The binder covers the open face of a β-sheet in UPF0237 protein ENN33_10635, from Ignavibacteria. This surface mixes nonpolar and small polar side chains, with charged residues around its rim, a loop at one edge and a helix at another.

Target sequence: MEKFPADDSTPASNELAEGRVIITSFGLNEPGIVAAITKSLSEAKCDIQDISQKLMEEFFTMIMIVDITNSPKDFKELQQELKEVAEKLNIKIYLQHEDVFRMMHRL

The starting design is a 66-residue minibinder: DEKEEIKKEIEILKRIAEIVKRKLEEILNSGGGRSDSPDWFFLLHLIIVLRYIQREIKELEEELNQ

Backbone model:
């Protein structure tokens, strides 16, 4: 059971209402973490729309709102690429569709 | 070895969670975050991070216990 079905039956197509994701990252702070993440997103033609970042003692925490509509890579490809970035930097990075987040929280 | 690595990861995550929880309580208790400057995005930031940390710790602890 590597994946719990957190999504209510993953959408079968790229026709989500908005192509926006929330990227969450945290771990031990090192120079260049933001640069590595934003470089990966820029190369995938993603548009970073908002960032909230905080250094707390030796730790780094951040969320980003990113538009992936024009990316030639789909959500799962981006997820895998950022997982590789996370492993190289020894931090955690998670991706979540913004509309799935809004449905779960019922704003 | 793998168990040692899992234990180290849990320790780091617990330290991050504790700091994030303390910051959340600080904002909610001070009233300063309610003074009219909406810090919704920063509160959302802390809440989301804490949820992911707590889920990760739980999964790692289950893995450690087998």
């Amino acid at each position: 059971m590597e994946k719990f079905p957190a999504d209510d039956s993953t959408p079968a197509s790229n026709e989500l209402a908005e192509g926006r994701v929330i990227i969450t990252s945290f771990g031990l702070n090192e120079p260049g973490i933001v640069a590595a993440i934003t470089k990966s997103l820029s190369e995938a033609k993603c548009d970073i729309q908002d960032i909230s970042q905080k250094l707390m003692e030796e730790f780094f925490t951040m969320i980003m709102i990113v538009d992936i509509t024009n990316s030639p890579k789909d959500f799962k490809e981006l997820q895998q690429e950022l997982k590789e970035v996370a492993e190289k930097l020894n931090i955690k990075i998670y991706l979540q569709h913004e509309d799935v987040f809004r449905m779960m929280h019922r704003l | 070895d793998e168990k040692e690595e899992i234990k180290k990861e849990i320790e780091i995550l617990k330290r991050i969670a504790e700091i994030v929880k303390r910051k959340l309580e600080e904002i909610l208790n001070s009233g300063g975050g309610r003074s009219d400057s909406p810090d919704w995005f920063f509160l959302l930031h802390l809440i989301i991070v804490l949820r992911y940390i707590q889920r990760e710790i739980k999964e790692l602890e289950e893995e450690l216990n087998q």

Both of its helices lie against the target. Every structure and outcome here comes from computation, and none from measurement. Each trial makes substitutions in the incumbent, the best binder so far, and is judged against it.

## Trial 1: four positions

R15->I, F41->L, F42->L and R51->V come together. On the target, R15 forms a salt bridge with E58 and touches F59, F41 covers D50, I51, S52, I63 and I65, and F42 rests on K54 and M56. The binder's R51 has no lasting partner. The set is predicted to be deleterious. I15 keeps the target's F59 but loses the salt bridge, while L41 reaches only S52 and L42 only K54. These losses may add up, but none can be singled out.

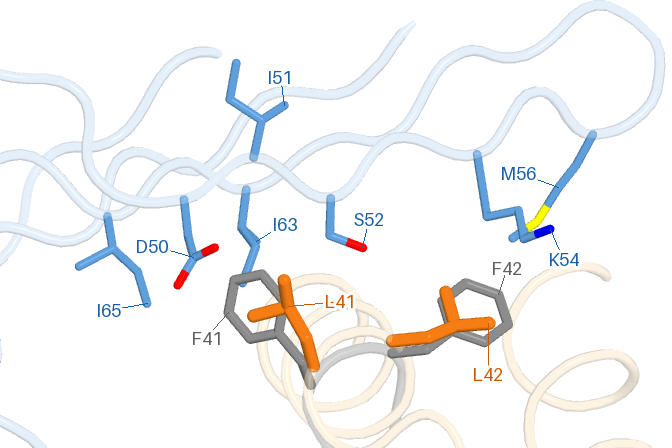
F41->L and F42->L near target D50, S52, K54, M56 and I63, with old side chains gray, new ones orange and target residues blue. Each close-up shows one of several predicted models, with close polar atoms joined by dashes; some don't hold up in repeat predictions, and the text doesn't count them.

## Trial 2: across both helices

The substitutions are K23->W, L44->I, H45->Q and I53->F. K23, L44 and I53 touch the target's M56, F101 and F26, respectively. H45 hydrogen-bonds to target S52 and T61 and packs against Q53, M62 and I63. Together they are predicted to be very harmful, and no reliable binding mode emerges. Losing the well-connected histidine is a plausible cause, though added bulk at 23 or 53 could also be responsible.

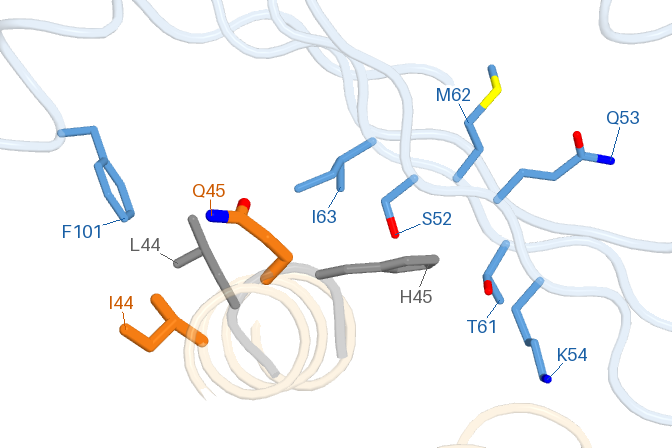
H45->Q and L44->I, overlaid on the earlier design's pose, near target S52, T61, I63 and F101.

## Trial 3: position 52

Y52->G removes a ring that lies across the target's T24, F26 and Y94. The prediction is that this is harmful. Glycine only grazes F26 and Y94, so the cost probably reflects lost aromatic packing, perhaps compounded by glycine's tendency to destabilize helices.

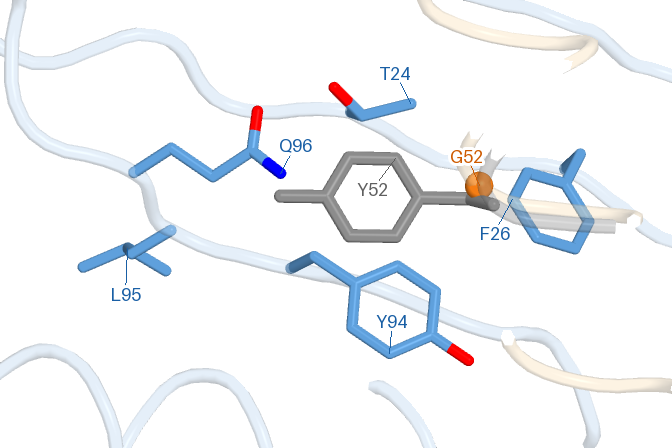
Y52->G beside target T24, F26 and Y94.

## Trial 4: positions 16, 44, 49 and 51

This trial combines I16->A, L44->I, V49->A and R51->Y. I16 sits on the target's G27 and F59, L44 on F101, and V49 on F26 and T61, while R51 is unengaged. The combination is predicted to be strongly deleterious, and the binder cannot be placed with confidence. The alanines may leave hollows in the interface, although their effect cannot be separated from the rest.

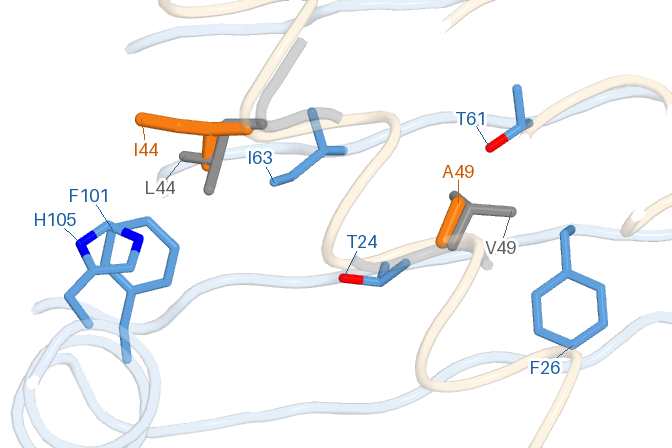
V49->A and L44->I near target F26, T61, I63 and F101.

## Trial 5: position 16

I16->E alone replaces the side chain touching target G27 and F59. It is predicted to be highly harmful, leaving no dependable model of the complex. A carboxylate in this nonpolar spot would likely have to shed water without gaining a compensating partner.

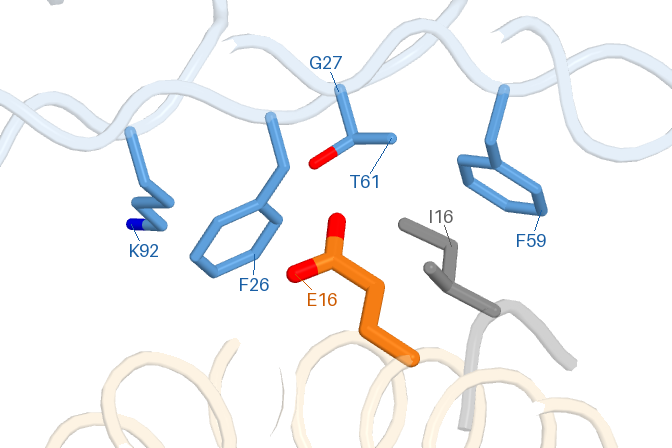
I16->E beside target F26, G27 and F59.

## Trial 6: position 9

E9->T changes a first-helix glutamate that lies against the target's K92 and forms a salt bridge with it. This is predicted to be severely deleterious, with the docking now uncertain. Threonine is short and uncharged, so the missing ion pair is a likely reason; its weaker preference for helices may contribute.

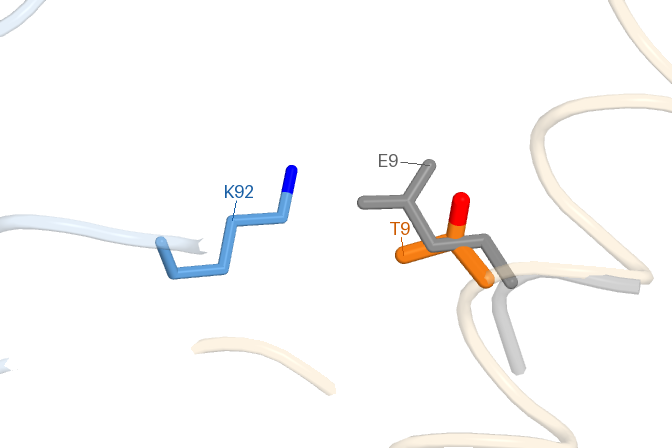
E9->T next to target K92.

## Trial 7: positions 9 and 23

E9->P is paired with K23->R, altering the partners of target K92 and M56, respectively. The pair is predicted to be very harmful, and no convincing arrangement is found. Proline removes the charge, as threonine does, and also interrupts helical hydrogen bonding. That makes it the likelier culprit, though the arginine is not tested alone.

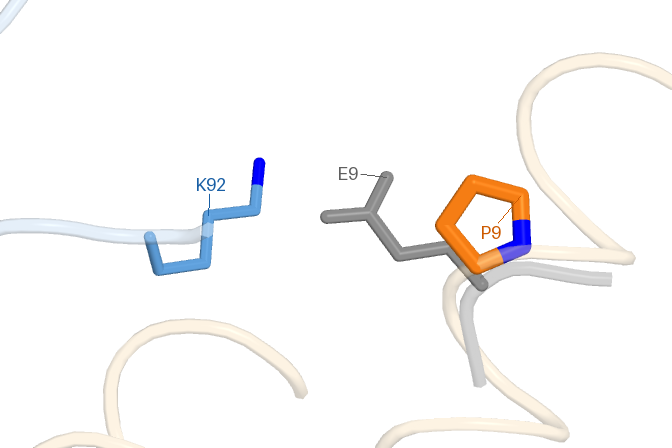
E9->P next to target K92.

## Trial 8: position 41

F41->L returns by itself, replacing the ring over target D50, I51, S52, I63 and I65. It is predicted to be neutral, and the starting design remains the incumbent. Leucine holds D50 and S52, and the binder's L44 picks up target I63, although binder R15 and K23 lose their links to E58 and M56. The ring appears dispensable, so trial 1's loss probably involves its other substitutions.

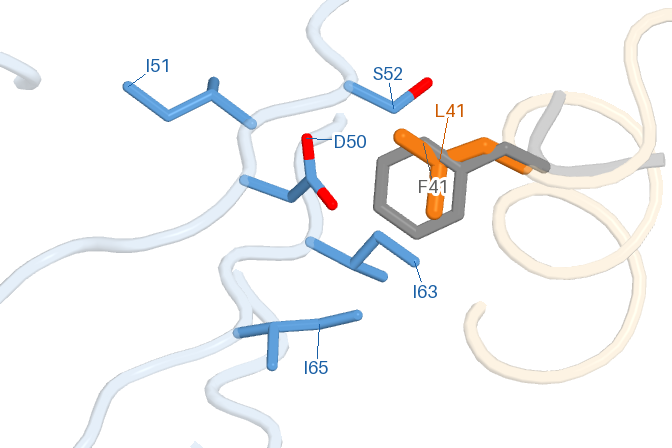
F41->L near target D50, I51, S52, I63 and I65.

## Trial 9: along the second helix

Here the substitutions are F42->D, H45->K, L46->D and R51->M. F42 rests on the target's K54 and M56, H45 bonds to S52 and T61, L46 brushes M56, and R51 has no stable contact. The result is predicted to be deleterious. K45 touches target S52 and I63 without the histidine's hydrogen bonds, both aspartates make only glancing contact, and M51 finds target M104. The binder's F41 also slips off D50, I51 and S52. The new charges seem a poor replacement for close packing, but the blame cannot be apportioned.

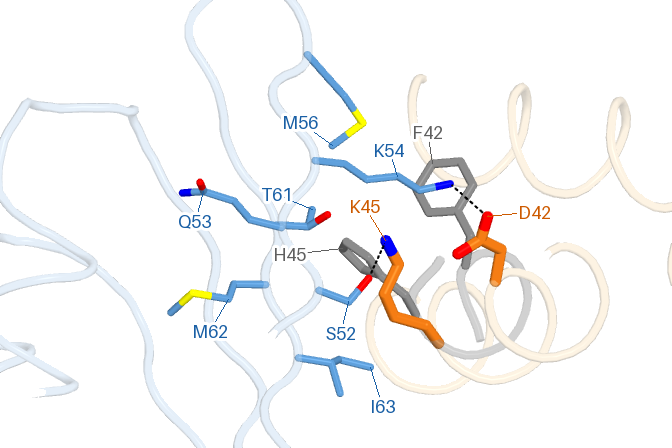
H45->K and F42->D near target S52, K54, M56 and T61.

## Trial 10: position 42

F42->Y adds a hydroxyl to the ring lying on target K54 and M56. This is predicted to be beneficial, and the variant becomes the incumbent. Tyrosine keeps only K54, but binder V20 now meets target M56, L44 meets I63, and R15 gains a salt bridge to E57. A more polar ring may suit this edge and let the helices settle differently; no hydrogen bond from the hydroxyl explains the gain.

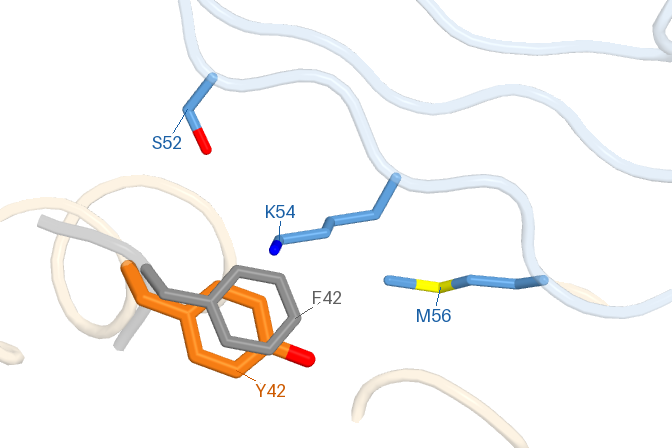
F42->Y beside target S52, K54 and M56.

## Trial 11: position 52

Y52->F removes the hydroxyl from a residue that packs against target T24, F26 and Y94 and, in this incumbent, hydrogen-bonds to Q96. The change is predicted to be harmless but brings no gain, so it is not kept. Phenylalanine touches all the same partners. Set beside the glycine result, this suggests that the ring matters more than its hydroxyl.

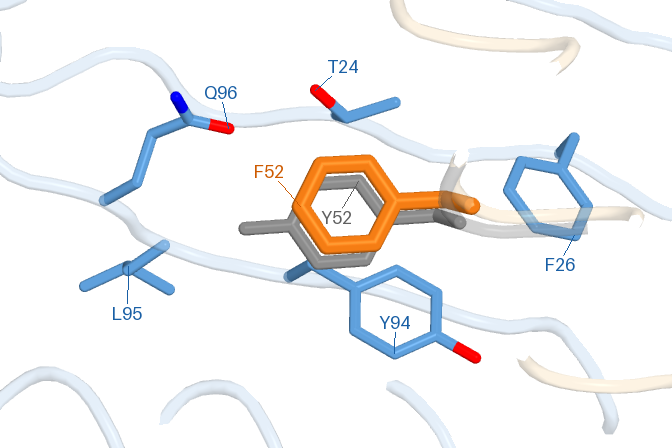
Y52->F among target T24, F26, Y94 and Q96.

## Trial 12: position 49

V49->I enlarges a side chain that currently rests on the target's T61. It is predicted to be harmful. Isoleucine reaches T24, F26 and I63 as well as T61, so lost contact is not the explanation. The extra carbon may crowd a place where the helix already sits close to the sheet.

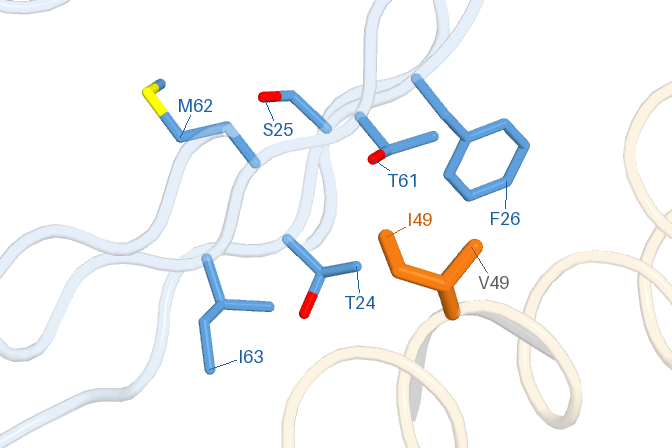
V49->I against target T24, F26, T61 and I63.

## Trial 13: positions 9 and 56

E9->D and E56->R alter the glutamates that form salt bridges with target K92; E56 also hydrogen-bonds to target Y94. The prediction is strongly deleterious, with no trustworthy placement of the binder. Aspartate has less reach and arginine would repel the lysine, so either or both could be at fault.

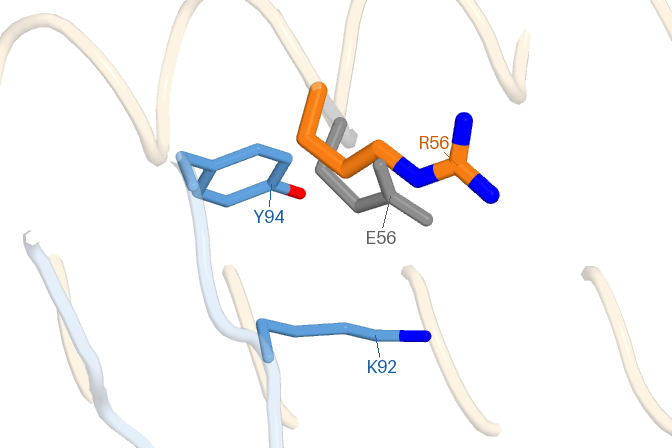
E56->R near target K92 and Y94.

## Trial 14: positions 23 and 38

K23->E replaces a lysine touching target M56, and P38->R replaces a proline with no persistent target contact at the start of the second helix. The pair is predicted to be helpful, and both are carried forward. Neither new side chain holds a steady contact in this model, although binder R22 gains a salt bridge to target E57. The contacts leave the improvement largely unexplained, and neither substitution can claim it alone.

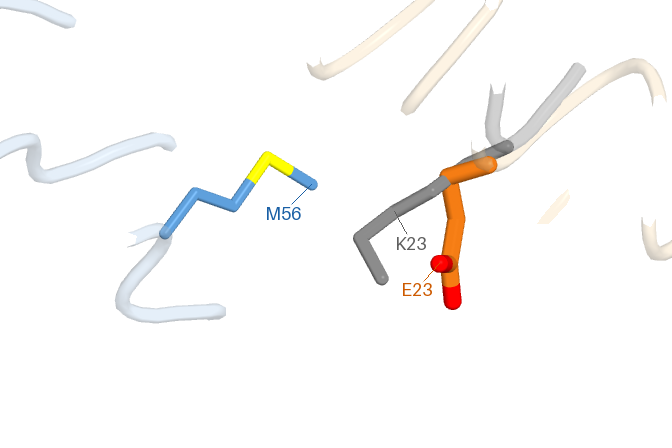
K23->E near target M56.

## Trial 15: position 56

E56->W replaces the binder glutamate bonded to target K92 and Y94. It is predicted to be extremely harmful, and the complex can no longer be modelled reliably. Tryptophan is bulky and cannot form the salt bridge. Together with the results at position 9, this suggests that K92 favors an acidic partner from each helix.

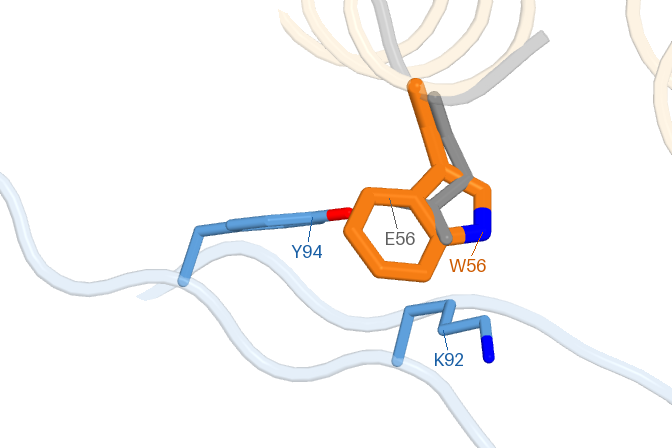
E56->W beside target K92 and Y94.

## Trial 16: position 52

Y52->F is tried in the newer incumbent, where the tyrosine lies on target T24, F26 and Y94. Again it is predicted to be neutral, and tyrosine stays. Phenylalanine preserves that packing and also touches Q96, consistent with the ring doing the work.

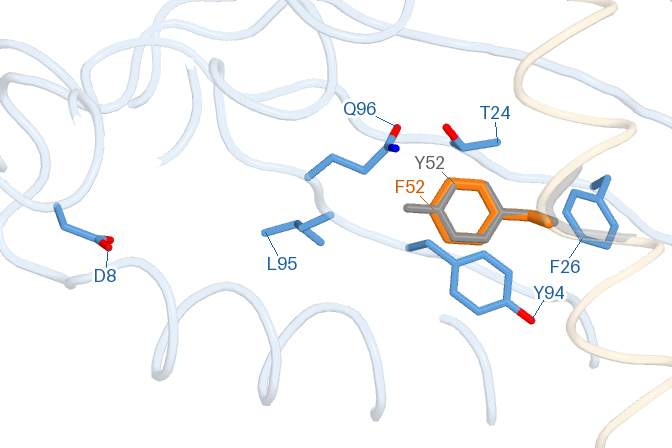
Y52->F with target T24, F26, Y94 and Q96.

## Trial 17: position 16

I16->L moves the branch point of the side chain on target G27 and F59. This is predicted to be beneficial and gives a new incumbent. Leucine keeps F59 and trades G27 for F26 and T61. It probably fits the space between the aromatic rings better, preserving the nonpolar bulk that the alanine and glutamate variants lack.

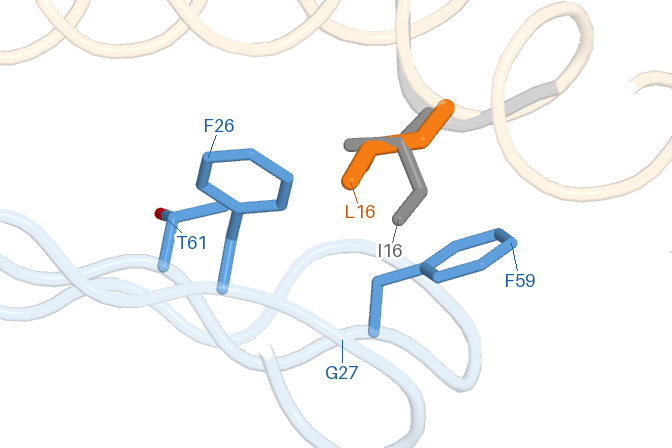
I16->L among target F26, G27, F59 and T61.

## Trial 18: loop and second helix

The substitutions are G33->A, D39->T, I48->L and Y52->F. G33, in the connecting loop, and D39 make no regular contact with the target. I48 touches its I22, T24 and F101, while Y52 covers T24, F26 and Y94 and bonds to Q96. The set is predicted to be helpful and is adopted whole. L48 exchanges target T24 for I63, F52 keeps the tyrosine's neighbors, and A33 and T39 stay clear. Because Y52->F is neutral alone, the gain may come from the leucine's packing, indirect effects at 33 and 39, or the combination.

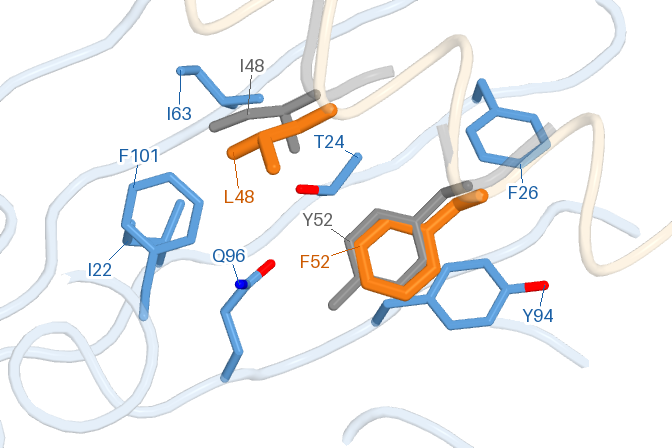
Y52->F and I48->L near target I22, T24, F26, I63, Y94 and F101.

## Trial 19: position 27

I27->V shortens a first-helix residue with no sustained target contact. It is predicted to be harmless, without improving on the incumbent, and is dropped. Valine also stays off the target, which probably explains the indifference, although binder L16 loses target T61 and binder R51 loses a hydrogen bond to target H105.

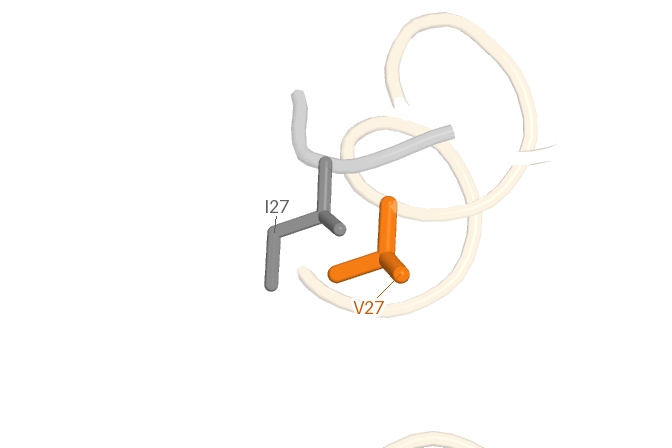
I27->V, with no target residue near enough to be drawn.

## What the target favors

The best design is the one from trial 18: DEKEEIKKEIEILKRLAEIVKRELEEILNSGGARSDSRTWFYLLHLILVLRFIQREIKELEEELNQ

It carries I16->L, K23->E, G33->A, P38->R, D39->T, F42->Y, I48->L and Y52->F, and is predicted to bind far better than the start, with a confidently modelled interface. In this model, binder R38 forms a salt bridge with target D50 and a hydrogen bond to the backbone of I51, and binder E23 touches target M56.

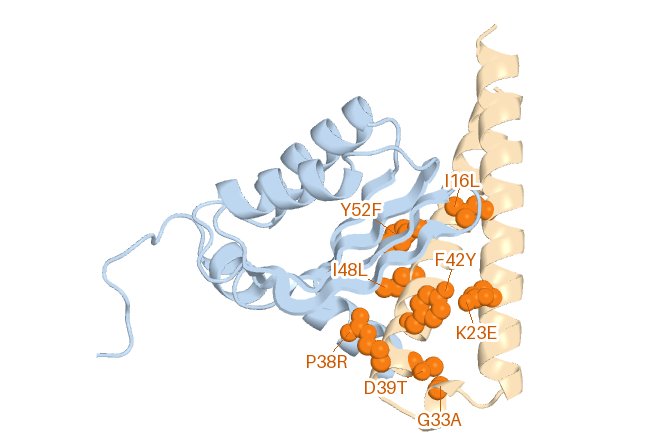
The whole final complex, with the target pale blue, the binder pale orange and side chains that differ from the start as orange spheres.

The predictions favor nonpolar packing across the sheet, secured by specific polar contacts. Leucine is preferred at binder position 16, against target F26 and F59, and either tyrosine or phenylalanine serves at 52, over T24, F26 and Y94. Glutamates at binder positions 9 and 56 engage target K92. Histidine at 45 supplies hydrogen bonds to target S52 and T61 and seems worth keeping, though it is only ever replaced alongside other residues.

Valine is favored at binder position 49 and tyrosine at 42, beside target K54. Position 41 accepts phenylalanine or leucine, and leucine at 48 fits against target I22, I63 and F101, although its separate contribution is unknown. The predictions argue against placing an acid at 16, stripping the ring from 52, enlarging 49 to isoleucine, or giving up either glutamate beside the target's K92.